# Redesigning a helical minibinder against a 2Fe-2S ferredoxin-type domain, one mutant at a time

The target is a 2Fe-2S ferredoxin-type domain-containing protein from Burkholderiales. Domains of this family typically hold an iron-sulfur cluster through cysteines and pass electrons along.

Target sequence: MPSPTFTVRLTRPGQEPGRFETPADLPVLLAAERAGLALESSCRNGTCRSCICLMTEGSVAYRIEWPGLSLDEKREGWILPCVAYATSDLALDLPL

The binder is an 81-residue helical minibinder.

Starting design: GERDFRRAVRRALRGLGNPSRRALKMAWRELARIAIRIRRAGDRRLLRRIVDDIIREHRRSPYISRALLEFYEDFFRRFLQ

A model of the two together, with the target as the first chain:
Amino acid sequence: MPSPTFTVRLTRPGQEPGRFETPADLPVLLAAERAGLALESSCRNGTCRSCICLMTEGSVAYRIEWPGLSLDEKREGWILPCVAYATSDLALDLPL
Amino acid sequence: GERDFRRAVRRALRGLGNPSRRALKMAWRELARIAIRIRRAGDRRLLRRIVDDIIREHRRSPYISRALLEFYEDFFRRFLQ
């Protein structure tokens, strides 16, 4: 059975809002790259936080035990797209 | 309290004085966290003042591009909606 796919709306400076589809079984960062969107990353394993962005709508899950986010950051909507898997449609803000 | 929030804003804004790209992202994240916390506390008057201060200080910076400034204005003003 194919995995569900969700829509991500991405807001960045100097660009019209982007939209791309993210399969539930693929990290959001990789889905963005497949759609031709160049997002900042470095470690891609959830430790360096260079990919951090703010999720204002939606939910994600992590398949690693300790993403580099505190409980408060998770509650505030911060996500690490390199290791985050969408569980709904998402709205993301990323200034740099 | 309000004093704690204002102090945190001043601290984060010090990062605008010749910022690297990484420092700008860190400042944005810290300022966003402050706005989120004030909004959750329900203090709309303080939130408006803090958002206005954040936007004003970014407008004064020679290191913030027009595109980034427009993004910040849109982003922080959405807290007031």

Both the structures and the verdicts below come from computation: each mutant was modelled in complex with the target and judged on how good its interface looked. Nothing here was measured at the bench.

In its modelled pose, the starting design leaned on the target with two helices. Helix 2 did most of the polar work. Its Arg21 paired with target Glu40, Arg29 with target Glu73, and both Arg33 and Arg37 with target Glu76, while Lys25 hydrogen-bonded to the backbone of target Ser50 and Ile52. Binder Trp28 sat among target Leu54, Trp78 and Pro95. Helix 4 supplied a greasier patch: Leu68, Phe71 and Phe75 covered target residues from Thr11 to Pro13, Leu54, and the strand end from Asp93 to Leu96. Arg78 added a salt bridge to target Asp93.

Each mutant below was built on the template, meaning the best design so far, and replaced it only if it was predicted to be better.

## 1. R21F

Arg21, on binder helix 2, made a salt bridge with target Glu40 and lay against target Leu96. R21F put a neutral aromatic ring there.

When we introduced R21F, what we saw was much looser predicted binding, so the template stayed as it was. The model no longer settled on a dependable pose, leaving no new contacts to read. The likely reason is the lost positive charge: phenylalanine can suit a leucine, but it cannot pair with a glutamate.

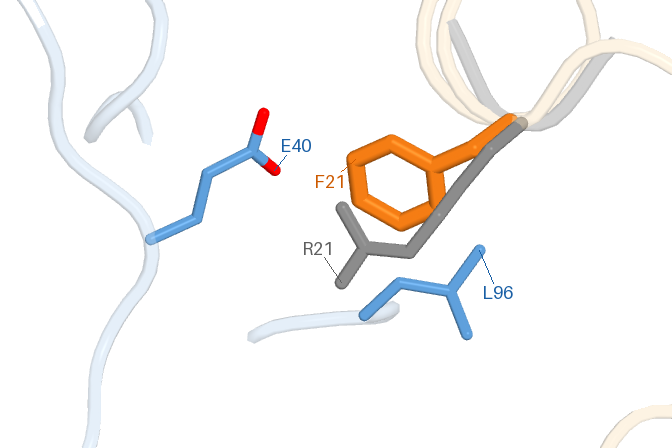
Close-up of R21F, with the old side chain in gray, the new one in orange, and target residues Glu40 and Leu96 in blue. The close-ups each come from a single predicted structure, whose polar contacts are dashed; some don't hold up in repeat predictions, and the text doesn't count them.

## 2. Y72K

Tyr72, on binder helix 4, sat at the edge of the interface and only grazed target Pro95. Y72K exchanged its aromatic ring for a flexible, positively charged chain.

What Y72K did to predicted binding was weaken it severely, and the template was kept. The docking became unreliable. Tyr72 touched so little that its contacts hardly explain so large a drop.

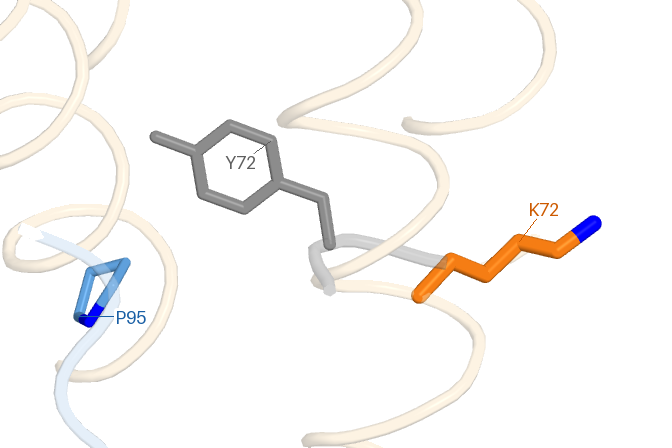
Close-up of Y72K, laid onto the earlier design's pose, with target residue Pro95.

## 3. R29Y and Y72K

This mutant paired Y72K with a second substitution, R29Y. Arg29, on helix 2, bridged to target Glu73 and packed against target Ile52 and Trp78, but also sat close to target Arg49, which carries the same charge. Tyr72 still only grazed target Pro95.

R29Y and Y72K together rendered the binder less potent, by prediction, and the template did not change. Again no trustworthy pose emerged. Y72K had already done harm alone, so this result says little about tyrosine at position 29.

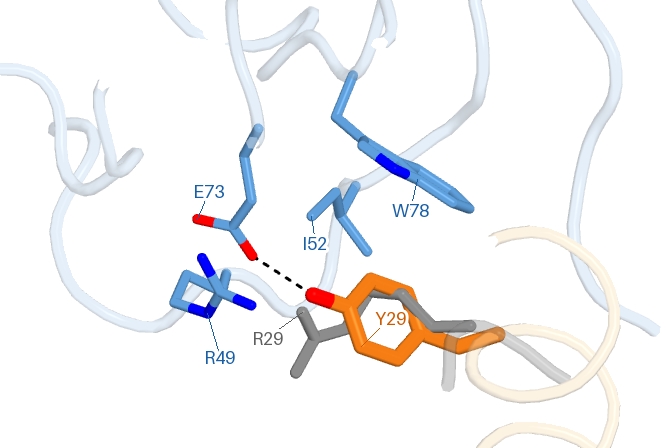
Close-up of R29Y, with target residues Arg49, Ile52, Glu73 and Trp78.

## 4. H58Y

His58, on binder helix 3, had no lasting contact with the target. H58Y placed a larger aromatic residue there.

When we introduced H58Y, what we saw was looser predicted binding, and the template stood. The modelled complex lost its clear docking. With no target residue in reach of His58, the contacts offer no explanation.

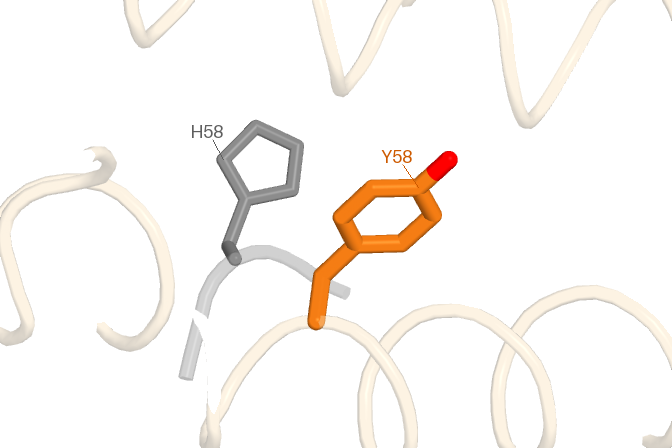
Close-up of H58Y, laid onto the earlier design's pose, where no target residue is close enough to be drawn.

## 5. R33H

Arg33, on helix 2, packed on target Glu76 and Trp78 and formed a salt bridge with that same Glu76. R33H offered a shorter side chain that is mostly uncharged at neutral pH.

What R33H did to predicted binding was weaken it severely, so the template was retained. The model could not place the binder with any assurance. Losing a full positive charge beside an acidic residue is the probable cause.

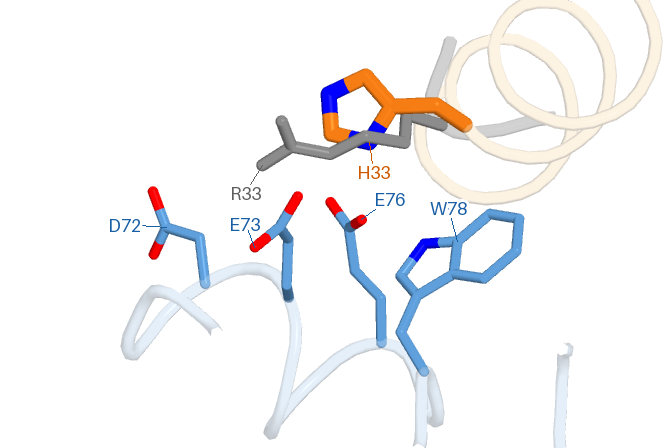
Close-up of R33H, with target residues Asp72, Glu73, Glu76 and Trp78.

## 6. F75Q

Phe75, on helix 4, rested against target Leu54 and Asp93. F75Q replaced the ring with a polar amide.

F75Q rendered the binder far less potent in the predictions, and the template was unchanged. No dependable interface remained to inspect. Glutamine probably covers Leu54 poorly, since it is polar where phenylalanine is greasy.

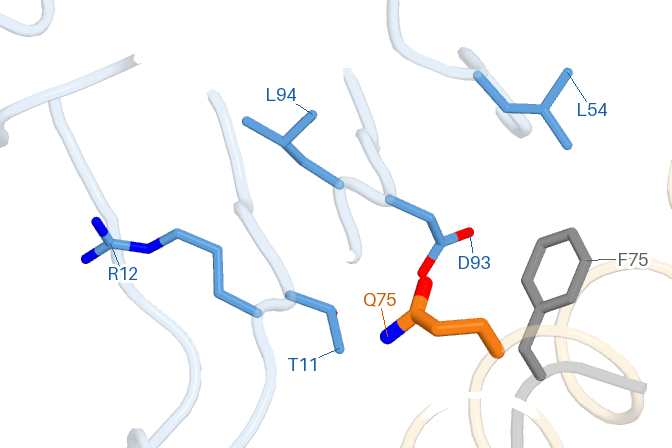
Close-up of F75Q, laid onto the earlier design's pose, with target residues Thr11, Arg12, Leu54, Asp93 and Leu94.

## 7. R33Y

This mutant returned to Arg33, with its salt bridge to target Glu76 and its packing on target Glu76 and Trp78. R33Y brought in a large aromatic side chain with a hydroxyl group.

When we introduced R33Y, what we saw was much looser predicted binding, and the template carried on. The pose was lost once more. Tyrosine has ample surface for a tryptophan, so the missing charge again looks like the likelier problem.

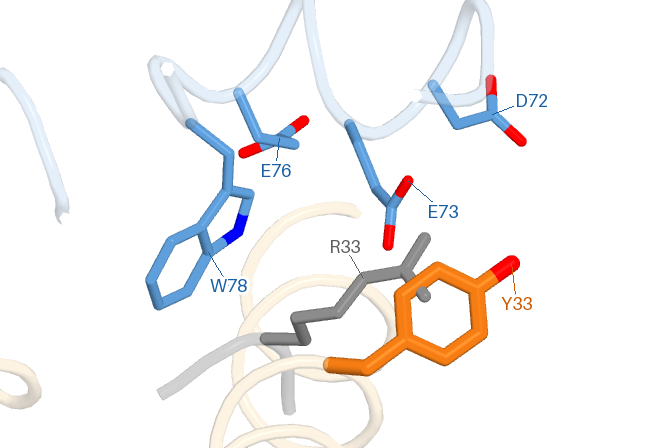
Close-up of R33Y, with target residues Asp72, Glu73, Glu76 and Trp78.

## 8. R29N

Arg29 reached target Glu73 through a salt bridge and packed on target Ile52 and Trp78, with target Arg49 uncomfortably near. R29N swapped it for a short, neutral, polar residue.

What R29N did to predicted binding was weaken it severely, so the template held its place. The modelled docking was not credible enough to yield contacts. Asparagine is probably too small to cover Ile52 and Trp78 as arginine did.

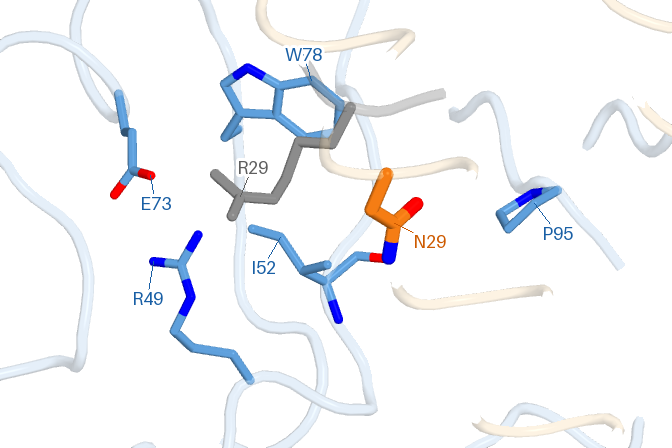
Close-up of R29N, with target residues Arg49, Ile52, Glu73, Trp78 and Pro95.

## 9. K25F

Lys25, on helix 2, hydrogen-bonded to the backbone of target Ser50 and Ile52 and packed on Ile52. K25F made this position purely hydrophobic.

K25F rendered the binder far less potent, as modelled, and the template was kept. The complex had no well-defined pose. Phenylalanine's side chain cannot form those hydrogen bonds, which is the simplest explanation.

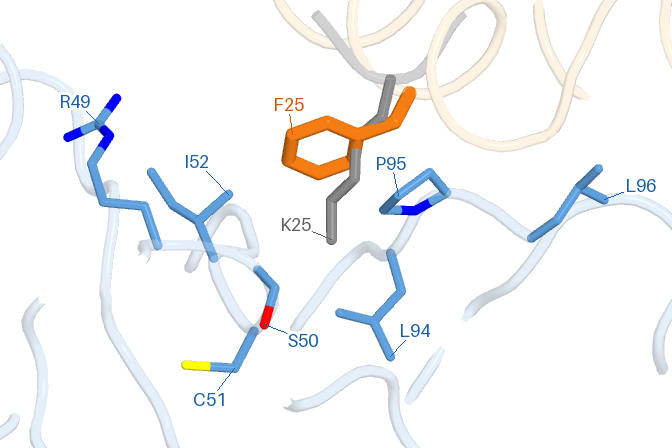
Close-up of K25F, with target residues Arg49, Ser50, Cys51, Ile52, Leu94, Pro95 and Leu96.

## 10. L68I

Leu68, on helix 4, nestled against target Pro13, Pro95 and Leu96. L68I kept the atom count and the greasy character, changing only where the chain branches.

When we introduced L68I, what we saw was looser predicted binding, and the template was not replaced. This time the pose could be read: Ile68 still met target Leu96 but had lost both prolines. The different branching probably fits this patch less well.

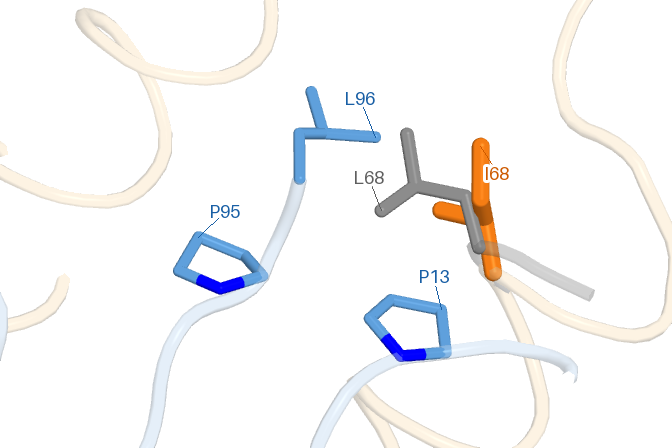
Close-up of L68I, with target residues Pro13, Pro95 and Leu96.

## 11. R33M

Arg33 came up again, still bridging to target Glu76 and covering target Trp78. R33M supplied a long, flexible, uncharged chain.

What R33M did to predicted binding was weaken it severely, leaving the template in place. No reliable docking appeared. Methionine keeps much of arginine's length, so the result fits the idea that charge matters here.

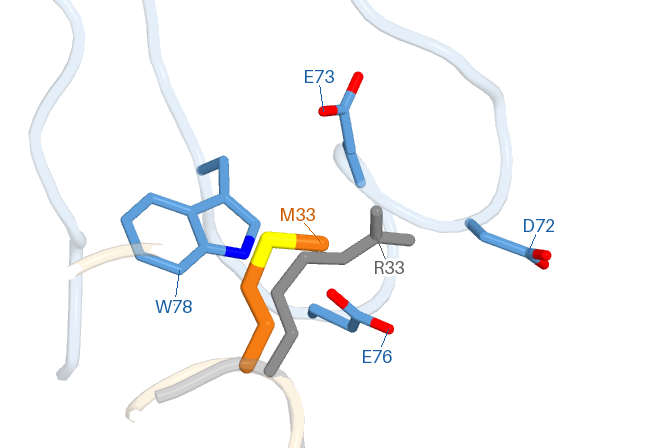
Close-up of R33M, laid onto the earlier design's pose, with target residues Asp72, Glu73, Glu76 and Trp78.

## 12. R29Y and A32I

This mutant joined R29Y to A32I. Arg29 had its salt bridge to target Glu73, its packing on target Ile52 and Trp78, and its like-charged neighbor, target Arg49. Ala32, also on helix 2, made a small contact with target Trp78.

R29Y and A32I together rendered the binder more potent, by prediction, and the double mutant became the new template. Tyr29 hydrogen-bonded to target Glu73 and packed on target Trp78 and Leu96, while Ile32 covered target Trp78 and Pro95. Lys25 also gained a salt bridge to target Glu40. Added nonpolar surface around Trp78 may have helped, but this mutant alone cannot divide the credit.

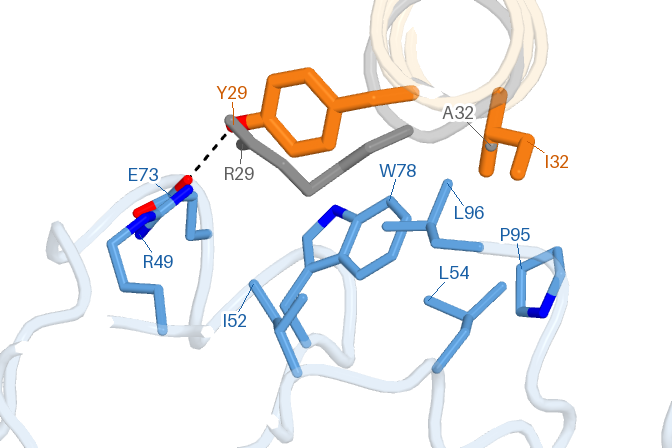
Close-up of R29Y and A32I, with target residues Arg49, Ile52, Leu54, Glu73, Trp78, Pro95 and Leu96.

## 13. H58Y

The earlier helix 3 substitution was now made on the new template, where His58 still had no steady target contact.

When we introduced H58Y here, what we saw was tighter predicted binding, and it was carried forward. Tyr58 did not touch the target either. Elsewhere, binder Trp28 gained target Cys53, Asp93 and Leu94, while Tyr72 lost Pro95 and Phe75 lost Asp93. Any benefit must be indirect, and the contacts do not show how it arose.

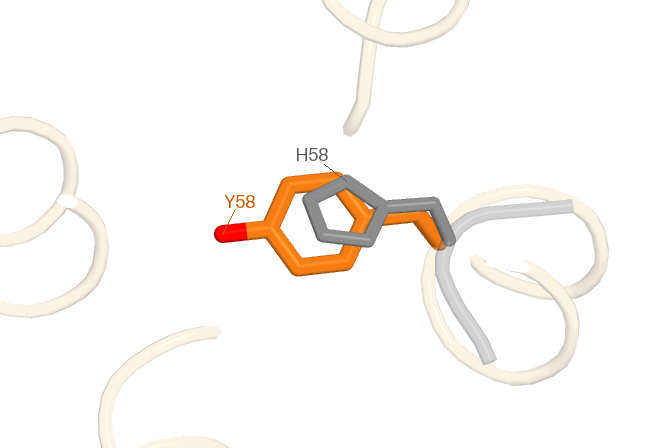
Close-up of H58Y on the newer template, where no target residue is close enough to be drawn.

## 14. I32A

I32A reversed one of the template's own changes. Ile32 was packing on target Trp78.

What I32A did to predicted binding was weaken it, so the template kept its isoleucine. Ala32 still met target Trp78, but Trp28 lost target Cys53, Asp93 and Leu94, even as Ile36 and Phe75 picked up a few contacts. Alanine's smaller nonpolar surface is the likely reason.

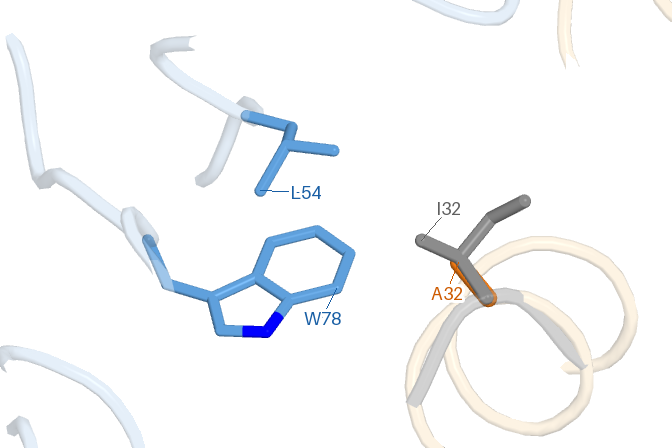
Close-up of I32A, with target residues Leu54 and Trp78.

## 15. Y72K

Y72K was now made on the current template, where Tyr72 had no steady contact with the target.

Y72K rendered the binder less potent, according to the model, and the template remained. Yet Lys72 formed a salt bridge with target Asp93 and a hydrogen bond to the backbone of target Leu94. Meanwhile Trp28 stopped packing on target Leu54 and Asp93, though it gained a hydrogen bond to Asp93, and Arg40 lost its hydrogen bond to the backbone of target Arg75. The new polar contacts perhaps did not repay that disturbance.

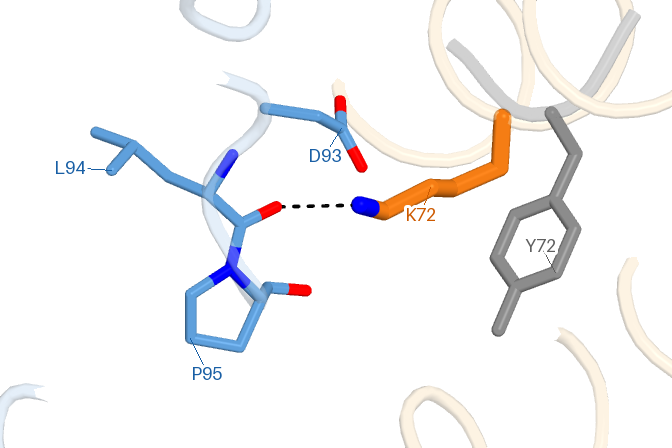
Close-up of Y72K on the newer template, with target residues Asp93, Leu94 and Pro95.

## 16. I36Y

Ile36, on helix 2, packed on target Glu76, a greasy side chain against an acidic one. I36Y introduced a larger ring with a hydroxyl group.

When we introduced I36Y, what we saw was tighter predicted binding, and it joined the template. Tyr36 kept the packing on target Glu76 and added a hydrogen bond to its backbone. Arg33 also packed on target Glu73 and Glu76, while Arg40 gave up contacts with target Arg75 and Glu76. Tyrosine's ability to pack and hydrogen-bond at once probably suits this polar spot better.

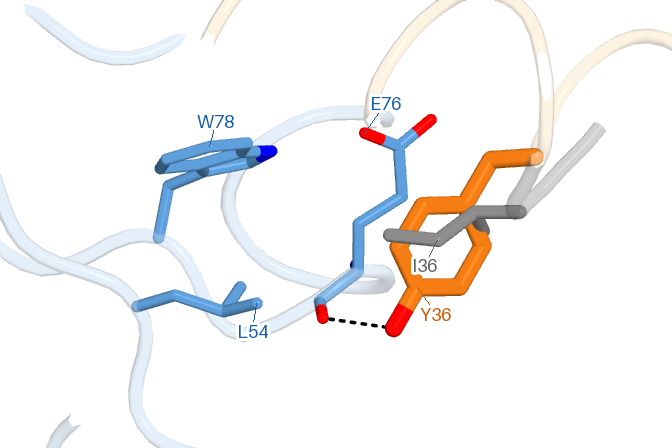
Close-up of I36Y, with target residues Leu54, Glu76 and Trp78.

## 17. R21M and A67E

This mutant combined R21M on helix 2 with A67E on helix 4. In the template, Arg21 only packed on target Leu96, and Ala67 touched target Pro13.

What R21M and A67E did to predicted binding was leave it about as it was, so the template was not replaced. Met21 still packed on target Leu96, and Glu67 reached target Pro13 and Gly14. The main contacts survived, which fits the flat result, though opposing effects could also have cancelled out.

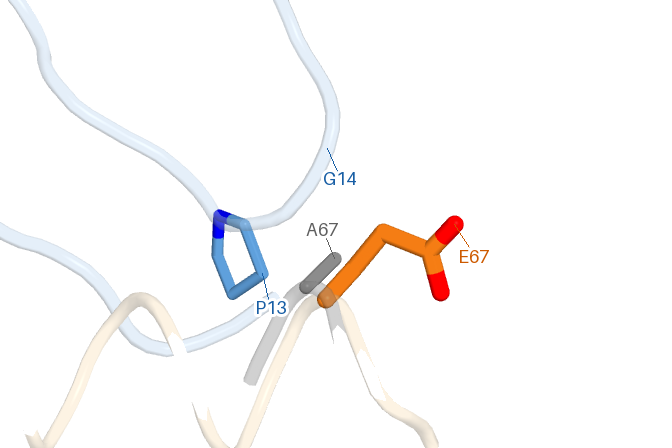
Close-up of A67E, with target residues Pro13 and Gly14.

## The best design

The best design was the template from mutant 16, carrying R29Y, A32I, H58Y and I36Y. It was predicted to be far better than the starting design.

Best design: GERDFRRAVRRALRGLGNPSRRALKMAWYELIRIAYRIRRAGDRRLLRRIVDDIIREYRRSPYISRALLEFYEDFFRRFLQ

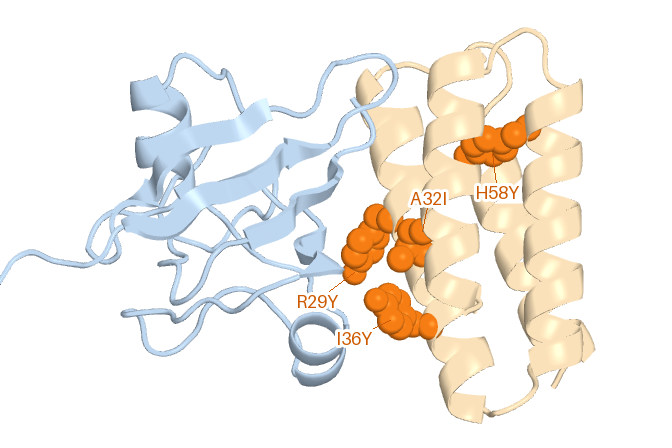
The whole final complex, with the target in pale blue, the binder in pale orange, and the side chains that differ from the start shown as orange spheres.

## What this target wants from a binder

The predictions favor a helix that brings positive charge to the target's acidic residues and nonpolar surface to Trp78. Position 33 gave the most consistent lesson: histidine, tyrosine and methionine all did much worse than arginine, which faces target Glu73 and Glu76 in the best design. All three were tried only on the starting design. Lysine is favored at 25, where it reaches target Glu40 and the backbone of Ser50 and Ile52; phenylalanine failed there.

Around target Trp78, isoleucine at 32 is supported by its own reversal. Tyrosine at 29 is a reasonable choice beside Glu73, but its gain came alongside A32I and was never isolated, while asparagine did poorly. At 36, tyrosine is favored over isoleucine, next to Glu76.

On helix 4, keep phenylalanine at 75 rather than glutamine, and leucine at 68 rather than isoleucine, to cover the target's nonpolar patches. Phe71 and Trp28 make broad contacts in the best design, but neither was varied, so their importance is only inferred. Avoid lysine at 72: it lowered the predictions on both templates where it was tried alone, even when it gained a salt bridge.

Two positions call for caution. At 21, phenylalanine was harmful in the starting design, whereas methionine was tolerated later, together with A67E, once Arg21 no longer bridged to Glu40. At 58, tyrosine hurt on one template and helped on another without touching the target, so substitutions away from the interface are worth testing again when the template changes.